The binder, an antibody Fv, covers a patch of helix and loop on a UPF0033 domain-containing protein, where hydrophobic side chains lie among charged ones.

The target sequence: MTSDQMLDVTGLACPMPIIRTKKKMNDLAEGQVLEIHATDKGAKADLAAWAKSSGHELITQTEEGHVLKFWVRKGS

The starting design: VH: EVQLVQSGAEVKKPGASVKVSCKASGYTFTKHTIHWVRQAPGQGLEWIGYIYPGAGQTTYRRKFQGRVTMTADTSTSTVYMELSSLRSEDTAVYYCARLEFNLLTDELDMYWGQGTLVTVSS VL: DVQVTQSPSSLSASVGDRVTITCRSSQSVEDEYDEPSVSWYLHKPGKAPQLLIYENDERASGVPDRFSGSGSGTDFTLTISSLQPEDFATYYCQQSWGGPLTFGQGTKVEIK

A model of the two together, with the target as the first chain:
């Protein structure tokens, strides 16, 4: 999966991944994709809820070893 | 109203173990991380670790690795922190705490248990 | 583990004073993907700590405007613009970047 920007929030505890993701998304334009790497399993629920409520699209998510990876497209 | 209610004070001898409970209410227990922090008399705050109850994921400060175990019982919405091989320097008030970020308002709240005094004395 | 060092360890001030506390993290800016960050806490004896500032400069819910945070890299500052009677307490910074959430040793703010 390709992305326009990447945010590494591995090692950070909930809710820090979602806080930084919201901030980083401000650097993207509509339609661009942010790739997020996290290790806190709570980030999955936070990112899914945030994307839905914010009008963004969680394109896909994978788990590679201990690292969770998310691709979110910035909405309108 | 989020509440974190901890178990009562404990007096222990060196070498023993202590298990402090933190009962959560007012939110979805499995969806939020619980941190443990302590303060020894005359000392600063010291982070011990955290547990994510939904997956049982734990992370401990290296200083406590091997002596601390955090567990969660989802049926009672309770987190436990067990510290073994107690020493006099483990005498402290132990707190559980939860951060909550409001996605609508971008506000961060922090909720603390009332604290549990653990005294380790011979 | 990341180490966090506060300065000063204590200070005396009067109501209305501007108070500045500094915090230095051993974590460097070598990580191009993340920026170092700290949180600031207020703690009074017999009470649970209170979160004041997170992510360097964001006020937690219900925290008055007189509290502000700043800094980047390894150097961070908490400022209380006009000290109030309820602000006499011990203040802690906490490293919240790169894994362990270590606290500084604390800064006690006492009434002059």
């Amino acid at each position: 999966m390709t992305s326009d920007q990447m945010l590494d929030v591995t090692g950070l505890a909930c809710p820090m991944p979602i806080i930084r993701t919201k901030k980083k998304m401000n650097d993207l334009a509509e339609g661009q994709v942010l790739e997020i790497h996290a290790t806190d399993k709570g980030a999955k629920a936070d990112l899914a809820a945030w994307a839905k409520s914010s009008g963004h699209e969680l394109i896909t998510q994978t788990e590679e070893g201990h690292v969770l990876k998310f691709w979110v497209r910035k909405g309108s | 109203e989020v509440q974190l209610v901890q178990s009562g004070a404990e007096v222990k001898k060196p070498g023993a173990s202590v298990k402090v409970s933190c009962k959560a209410s007012g939110y979805t227990f499995t969806k939020h991380t619980i941190h443990w922090v302590r303060q020894a008399p005359g000392q600063g705050l010291e982070w011990i670790g955290y547990i994510y109850p939904g997956a049982g994921q734990t992370t401990y400060r290296r200083k406590f690795q091997g002596r601390v175990t955090m567990t969660a019982d989802t049926s009672t919405s309770t987190v436990y922190m067990e510290l073994s091989s107690l020493r006099s320097e483990d005498t402290a008030v132990y707190y559980c705490a939860r951060l909550e970020f409001n996605l609508l308002t971008d506000e961060l709240d922090m909720y603390w248990g009332q604290g549990t005094l653990v005294t380790v004395s011979s | 583990d990341v180490q966090v060092t506060q300065s000063p360890s204590s200070l005396s001030a009067s109501v209305g004073d501007r108070v500045t506390i500094t915090c230095r993290s051993s974590q460097s800016v070598e990580d191009e993907y993340d920026e170092p960050s700290v949180s600031w806490y207020l703690h009074k004896p017999g009470k649970a700590p209170q979160l004041l500032i997170y992510e360097n400069d964001e006020r937690a819910s219900g925290v008055p405007d007189r509290f502000s945070g700043s800094g980047s890299g390894t150097d961070f500052t908490l400022t209380i613009s006009s000290l109030q009677p309820e602000d006499f307490a011990t203040y802690y910074c906490q490293q919240s970047w790169g894994g362990p959430l270590t606290f500084g040793q604390g800064t006690k703010v006492e009434i002059k």

Residues are numbered sequentially along each chain. The heavy chain rests against target A13, P15, I18, I19 and W50 and forms a salt bridge with target K22, while the light chain gathers around target R20. All structures and binding outcomes here are computational estimates, and none has been measured. Each mutant is made from, and compared with, the best design so far, called the template.

## Heavy-chain 33 and light-chain 99

Heavy-chain T33 grazes target C14 and D40, and light-chain G99 grazes target G11. Would ordering T33->E with G99->S give us a better binder than we have now?

No, the prediction is a far worse binder, with no reliable pose to inspect. A glutamate near target D40 may be repelled, though the serine could share the blame.

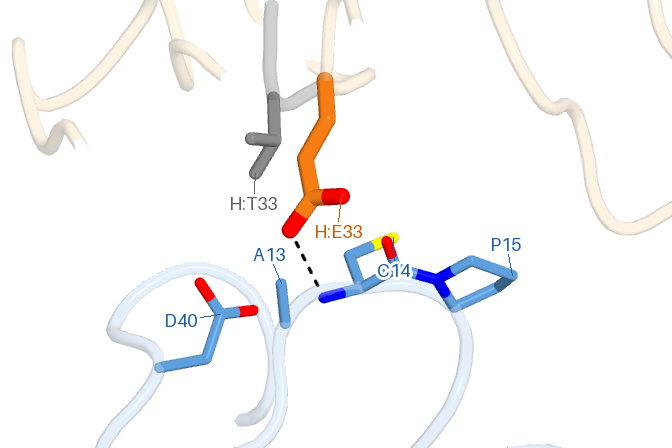
Heavy-chain T33->E is shown with the old side chain in gray, the new one in orange, and target A13, C14, P15 and D40 in blue. In every panel, a dashed line is a polar contact in that particular model; the text counts only contacts that most of the models share.

## Light-chain 37 and 55

Light-chain S37 hydrogen-bonds to target R20, while light-chain E55 forms a salt bridge with that arginine and leans on target M16. Would a mutant with S37->T and E55->Y bind better or worse than the template?

Far worse, by prediction. Its placement is uncertain, but tyrosine cannot supply glutamate's charge, and disturbing both partners of the arginine is plausibly costly.

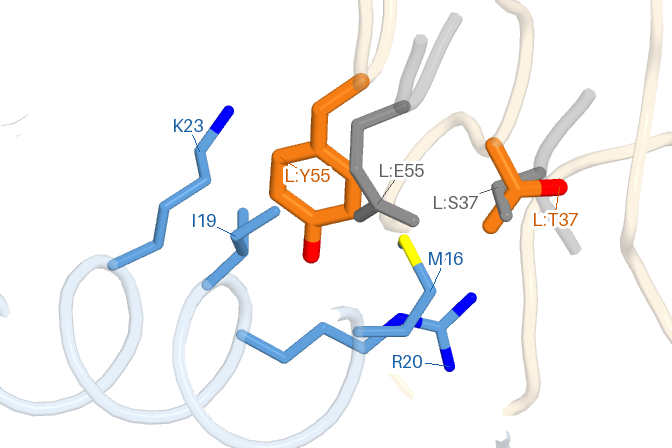
Light-chain E55->Y and S37->T appear with target M16, I19, R20 and K23.

## Heavy-chain 31 and 33

Heavy-chain K31 has no lasting contact with the target, and heavy-chain T33 only brushes target C14 and D40. Would K31->W with T33->S make a stronger or a weaker candidate?

Weaker, it seems from the modelling. No trustworthy pose emerges, so we cannot tell whether the bulky tryptophan or the loss of threonine's methyl group matters more.

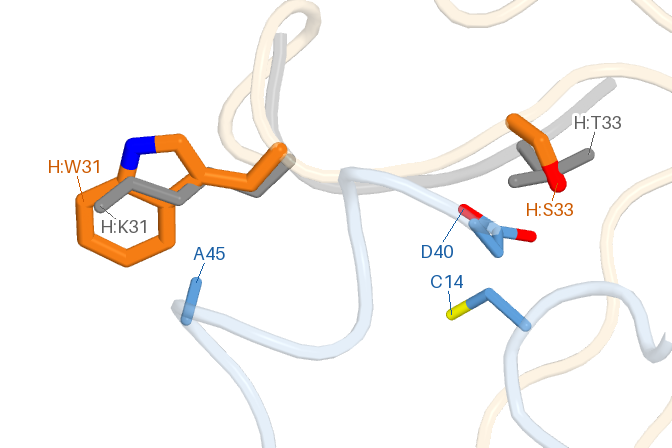
Heavy-chain T33->S and K31->W are laid onto the template's pose beside target C14, D40 and A45.

## Heavy-chain 33 and 108

Heavy-chain L108, in CDR-H3, skims target P15 and I19, much as heavy-chain T33 skims target C14 and D40. Could T33->Y with L108->M boost binding?

No, predicted binding falls sharply, and the complex cannot be placed with confidence. The aromatic ring may be too large for its site, although the methionine's effect cannot be separated out.

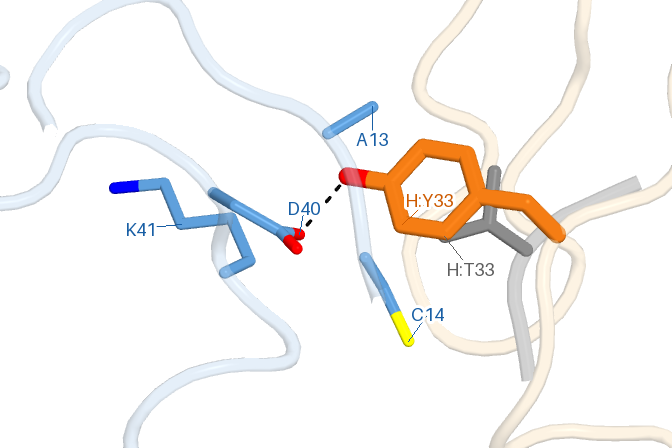
Heavy-chain T33->Y is drawn with target A13, C14, D40 and K41.

## Light-chain 37

Return to light-chain S37 in CDR-L1 and its hydrogen bond to target R20. Would ordering S37->Y alone give us a better binder?

No, we should expect a far worse one. There is no dependable pose, but here a single substitution is responsible. Tyrosine carries its hydroxyl much farther out than serine does, so it probably loses the bond and crowds the arginine.

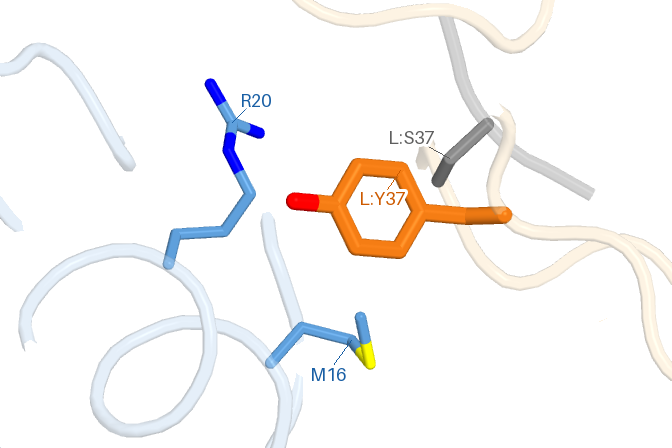
Light-chain S37->Y is shown beside target M16 and R20.

## Heavy-chain 99 and light-chain 36

Heavy-chain L99 sits against target P15, and light-chain P36 just reaches target R20. Would L99->F with P36->A bind better or worse than the template?

Worse, the calculation says, and it leaves the new contacts unresolved. Phenylalanine may fit the target's proline less neatly than leucine does, or removing the binder's own proline may loosen CDR-L1.

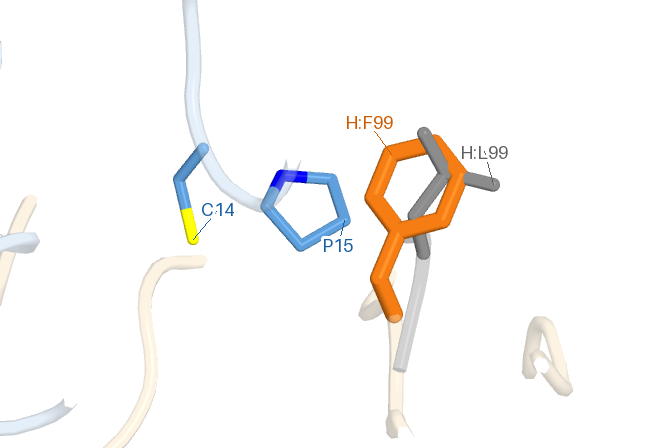
Heavy-chain L99->F appears with target C14 and P15.

## Heavy-chain 106 and light-chain 55

Heavy-chain D106 forms a salt bridge with target K22, as light-chain E55 does with target R20. Would D106->E with E55->Q be a stronger or a weaker candidate?

It is predicted to be weaker, with no settled pose. One substitution keeps the charge but lengthens the side chain, and the other keeps the shape but removes the charge. Either could compromise a salt bridge, which depends on both distance and charge.

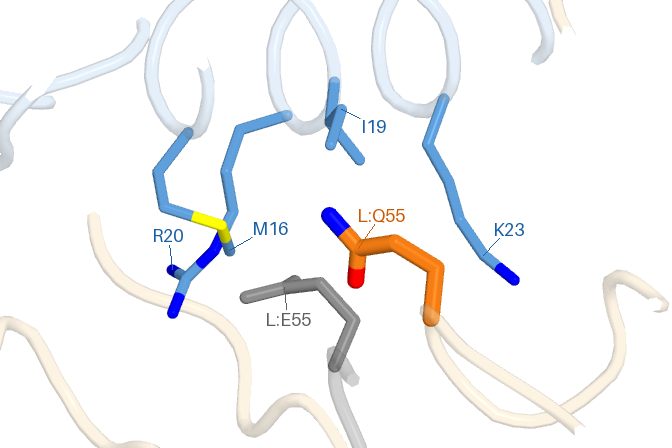
Light-chain E55->Q is drawn with target M16, I19, R20 and K23.

## Heavy-chain 50 and light-chain 98

Heavy-chain Y50, in CDR-H2, lies against target A13, while light-chain G98 lightly touches target L12. Could Y50->I with G98->Y raise the affinity?

No, the predicted affinity drops, and the binder's position is unclear. Isoleucine may cover the small alanine less well than a flat ring does, or CDR-L3 may lack room for a tyrosine. The starting design is still the template.

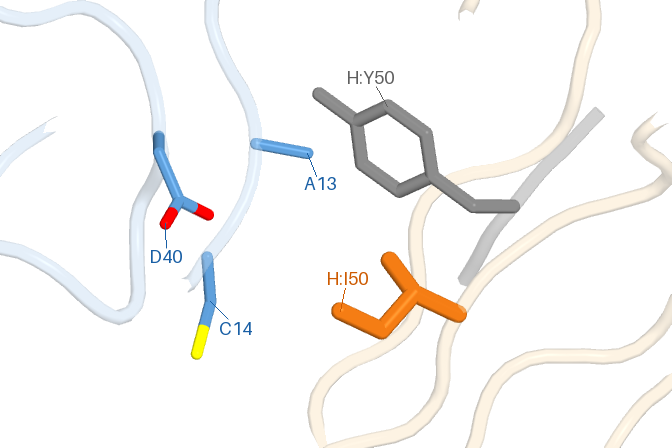
Heavy-chain Y50->I is shown with target A13, C14 and D40.

## Light-chain 34

Light-chain D34, in CDR-L1, makes glancing contact with target L7, D8 and R20. Would ordering D34->F give us a better binder than we have now?

Yes, a better binder is predicted, and this mutant becomes the template. The phenylalanine only brushes target D8 and R20, so new packing hardly explains the gain. Removing a negative charge from beside target D8 may be what helps.

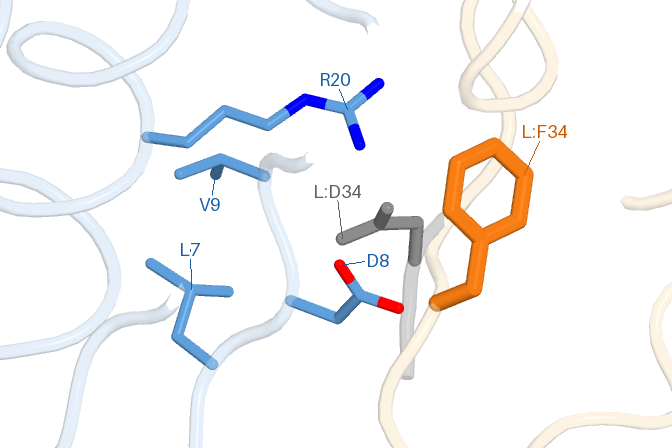
Light-chain D34->F appears with target L7, D8, V9 and R20.

## Heavy-chain 106

Heavy-chain D106, in CDR-H3, still pairs its charge with target K22. Would the D106->Y mutant bind better or worse than the new template?

Its computed binding is far worse, and no convincing pose is found. A neutral ring cannot keep the salt bridge. Together with the earlier glutamate mutant, this suggests that the lysine is best met by a short acidic side chain.

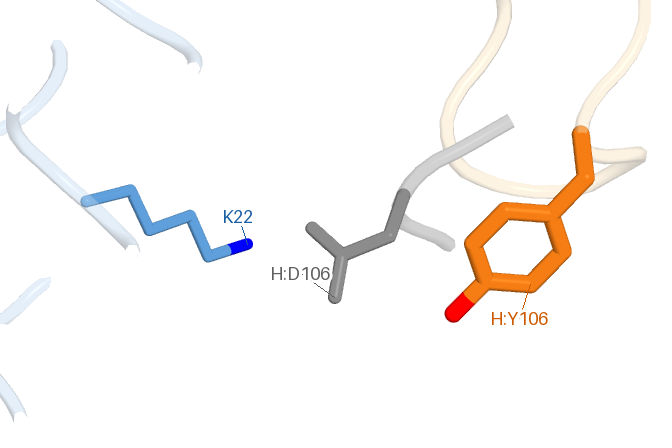
Heavy-chain D106->Y is laid onto the template's pose next to target K22.

## Light-chain 58 and 96

Light-chain E58, in CDR-L2, has no stable hold on the target, and light-chain S96, in CDR-L3, grazes target L12. Would E58->D with S96->D make a stronger or a weaker candidate?

Stronger, it seems from the prediction, and both substitutions join the template. Light-chain D58 forms a salt bridge with target K23, while light-chain D96 still only grazes target L12. The bridge is the likelier explanation, perhaps because the shorter acid is better positioned, but neither substitution is tested alone.

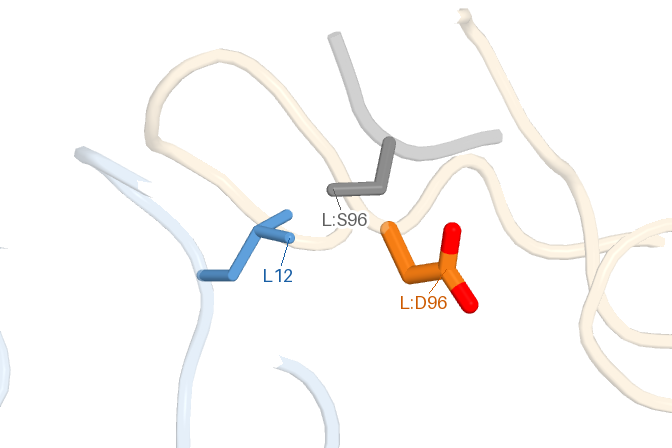
Light-chain S96->D is drawn beside target L12.

## Heavy-chain 33 and light-chain 32

In the current template, heavy-chain T33 hydrogen-bonds to target D40, and light-chain E32 makes no persistent contact. Could T33->V with E32->P boost binding?

Yes, binding is expected to rise, and both are carried forward. Valine, about the size of threonine but nonpolar, nestles against target C14. The proline stays off the target, yet neighbouring light-chain D31 now presses against target D8. Meanwhile heavy-chain Q57 loses its hydrogen bond to the backbone of target T39. Better hydrophobic contact, a stiffer CDR-L1 or both could account for the gain.

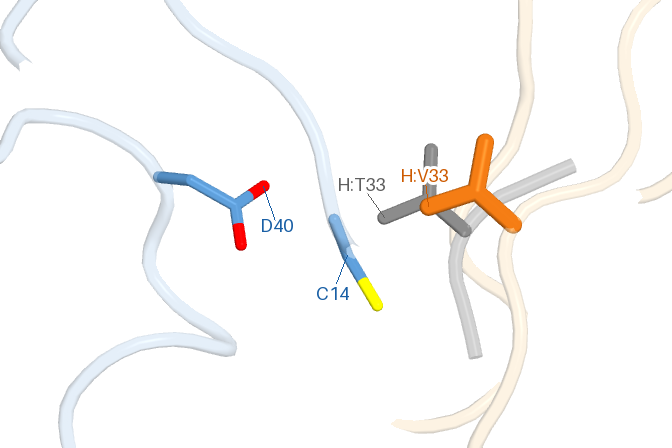
Heavy-chain T33->V is shown with target C14 and D40.

## Heavy-chain 103

Heavy-chain L103, in CDR-H3, tucks against target I18 and W50, and its backbone hydrogen-bonds to target K22. Would ordering L103->D give us a better binder?

No, it models as a far worse one, without a credible pose. Although a lysine is nearby, the leucine side chain faces hydrophobic residues, where a charged group would probably shed water and get little in return.

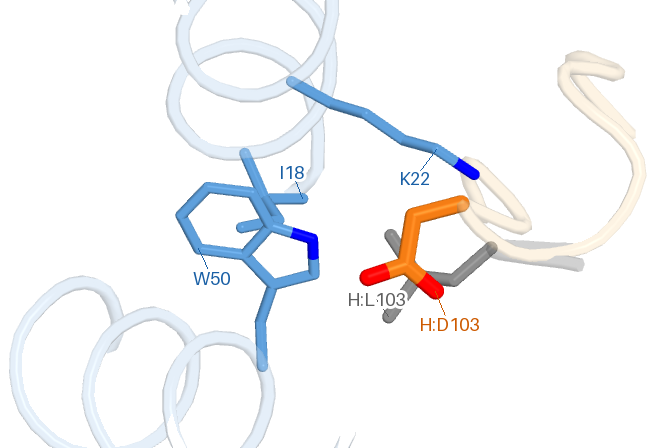
Heavy-chain L103->D is laid onto the template's pose with target I18, K22 and W50.

## Heavy-chain 109 and light-chain 34

Heavy-chain D109 has no regular contact with the target, while light-chain F34 by now rests against target D8 and L12. Would D109->K with F34->Y bind better or worse than the template?

Worse, by prediction. The tyrosine keeps the same partners and the lysine finds none, so the contacts do not explain the loss. The charge reversal might unsettle CDR-H3, or the added hydroxyl might be poorly accommodated.

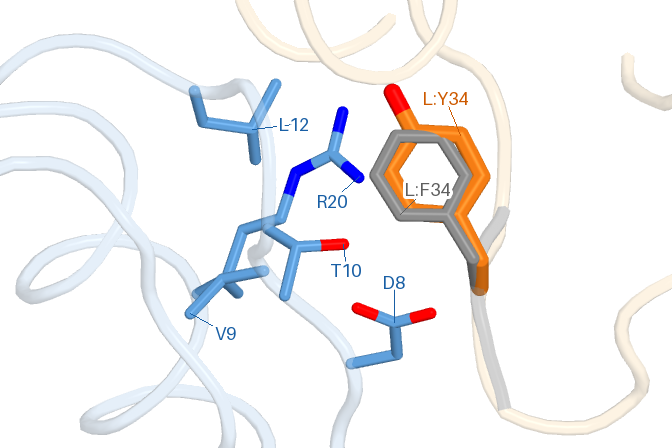
Light-chain F34->Y appears with target D8, V9, T10, L12 and R20.

## Heavy-chain 33 and light-chain 37

Heavy-chain V33 sits against target C14, and light-chain S37 hydrogen-bonds to target R20. Would V33->Y with S37->V be a stronger or a weaker candidate?

Far weaker, as computed. The tyrosine contacts target A13, C14 and D40 and hydrogen-bonds to that aspartate, and light-chain E55 gains contact with target I19. But light-chain V37 only brushes target R20, and heavy-chain Q57 loses its hydrogen bond to the backbone of target K41. The lost bonds may outweigh the added contacts, with the ring perhaps nudging the heavy chain out of position.

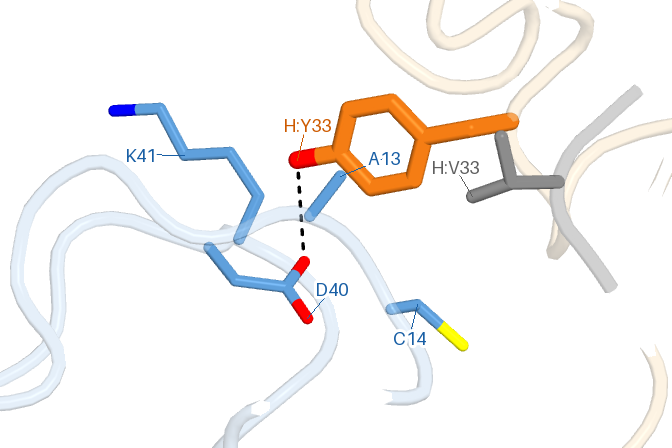
Heavy-chain V33->Y is drawn with target A13, C14, D40 and K41.

## What this target asks of a binder

The best design of the series carries heavy-chain T33->V and light-chain E32->P, D34->F, E58->D and S96->D. It is predicted to bind far better than the start, with moderate confidence in the modelled interface.

Its sequence: VH: EVQLVQSGAEVKKPGASVKVSCKASGYTFTKHVIHWVRQAPGQGLEWIGYIYPGAGQTTYRRKFQGRVTMTADTSTSTVYMELSSLRSEDTAVYYCARLEFNLLTDELDMYWGQGTLVTVSS VL: DVQVTQSPSSLSASVGDRVTITCRSSQSVEDPYFEPSVSWYLHKPGKAPQLLIYENDDRASGVPDRFSGSGSGTDFTLTISSLQPEDFATYYCQQDWGGPLTFGQGTKVEIK

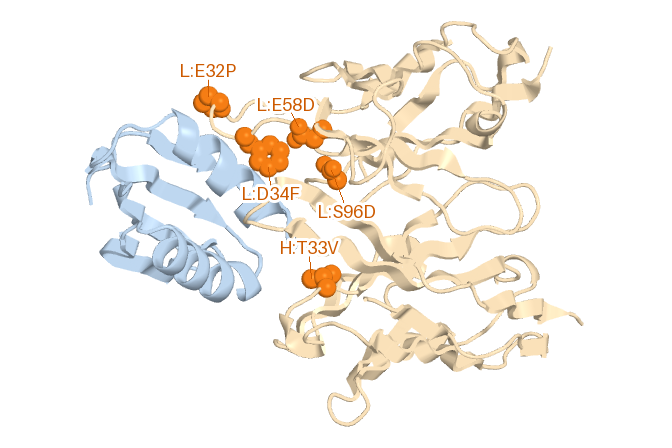
The whole final complex shows the target in pale blue and the binder in pale orange, with side chains that differ from the start as orange spheres.

On the heavy chain, the predictions favor nonpolar side chains of fitting size: V33 against target C14, L99 and F101 against target P15, and L103 against target I18 and W50. The ring of heavy-chain Y50 covers target A13.

Around that core, they favor acids for the basic residues of the target's helix: heavy-chain D106 for K22, light-chain E55 for R20 and light-chain D58 for K23. Small, polar light-chain S37 also holds target R20. Near target D8 and L12, phenylalanine is preferred to aspartate at light-chain 34, and neighbouring light-chain Y33 rests on target M6 and forms a backbone hydrogen bond with target D8.

The clearest things to avoid, each predicted from a lone substitution, are an acid at heavy-chain 103 and a bulky tyrosine at heavy-chain 106 or light-chain 37. Paired substitutions also argue, less firmly, against a large or acidic residue at heavy-chain 33 and against removing the charge at light-chain 55.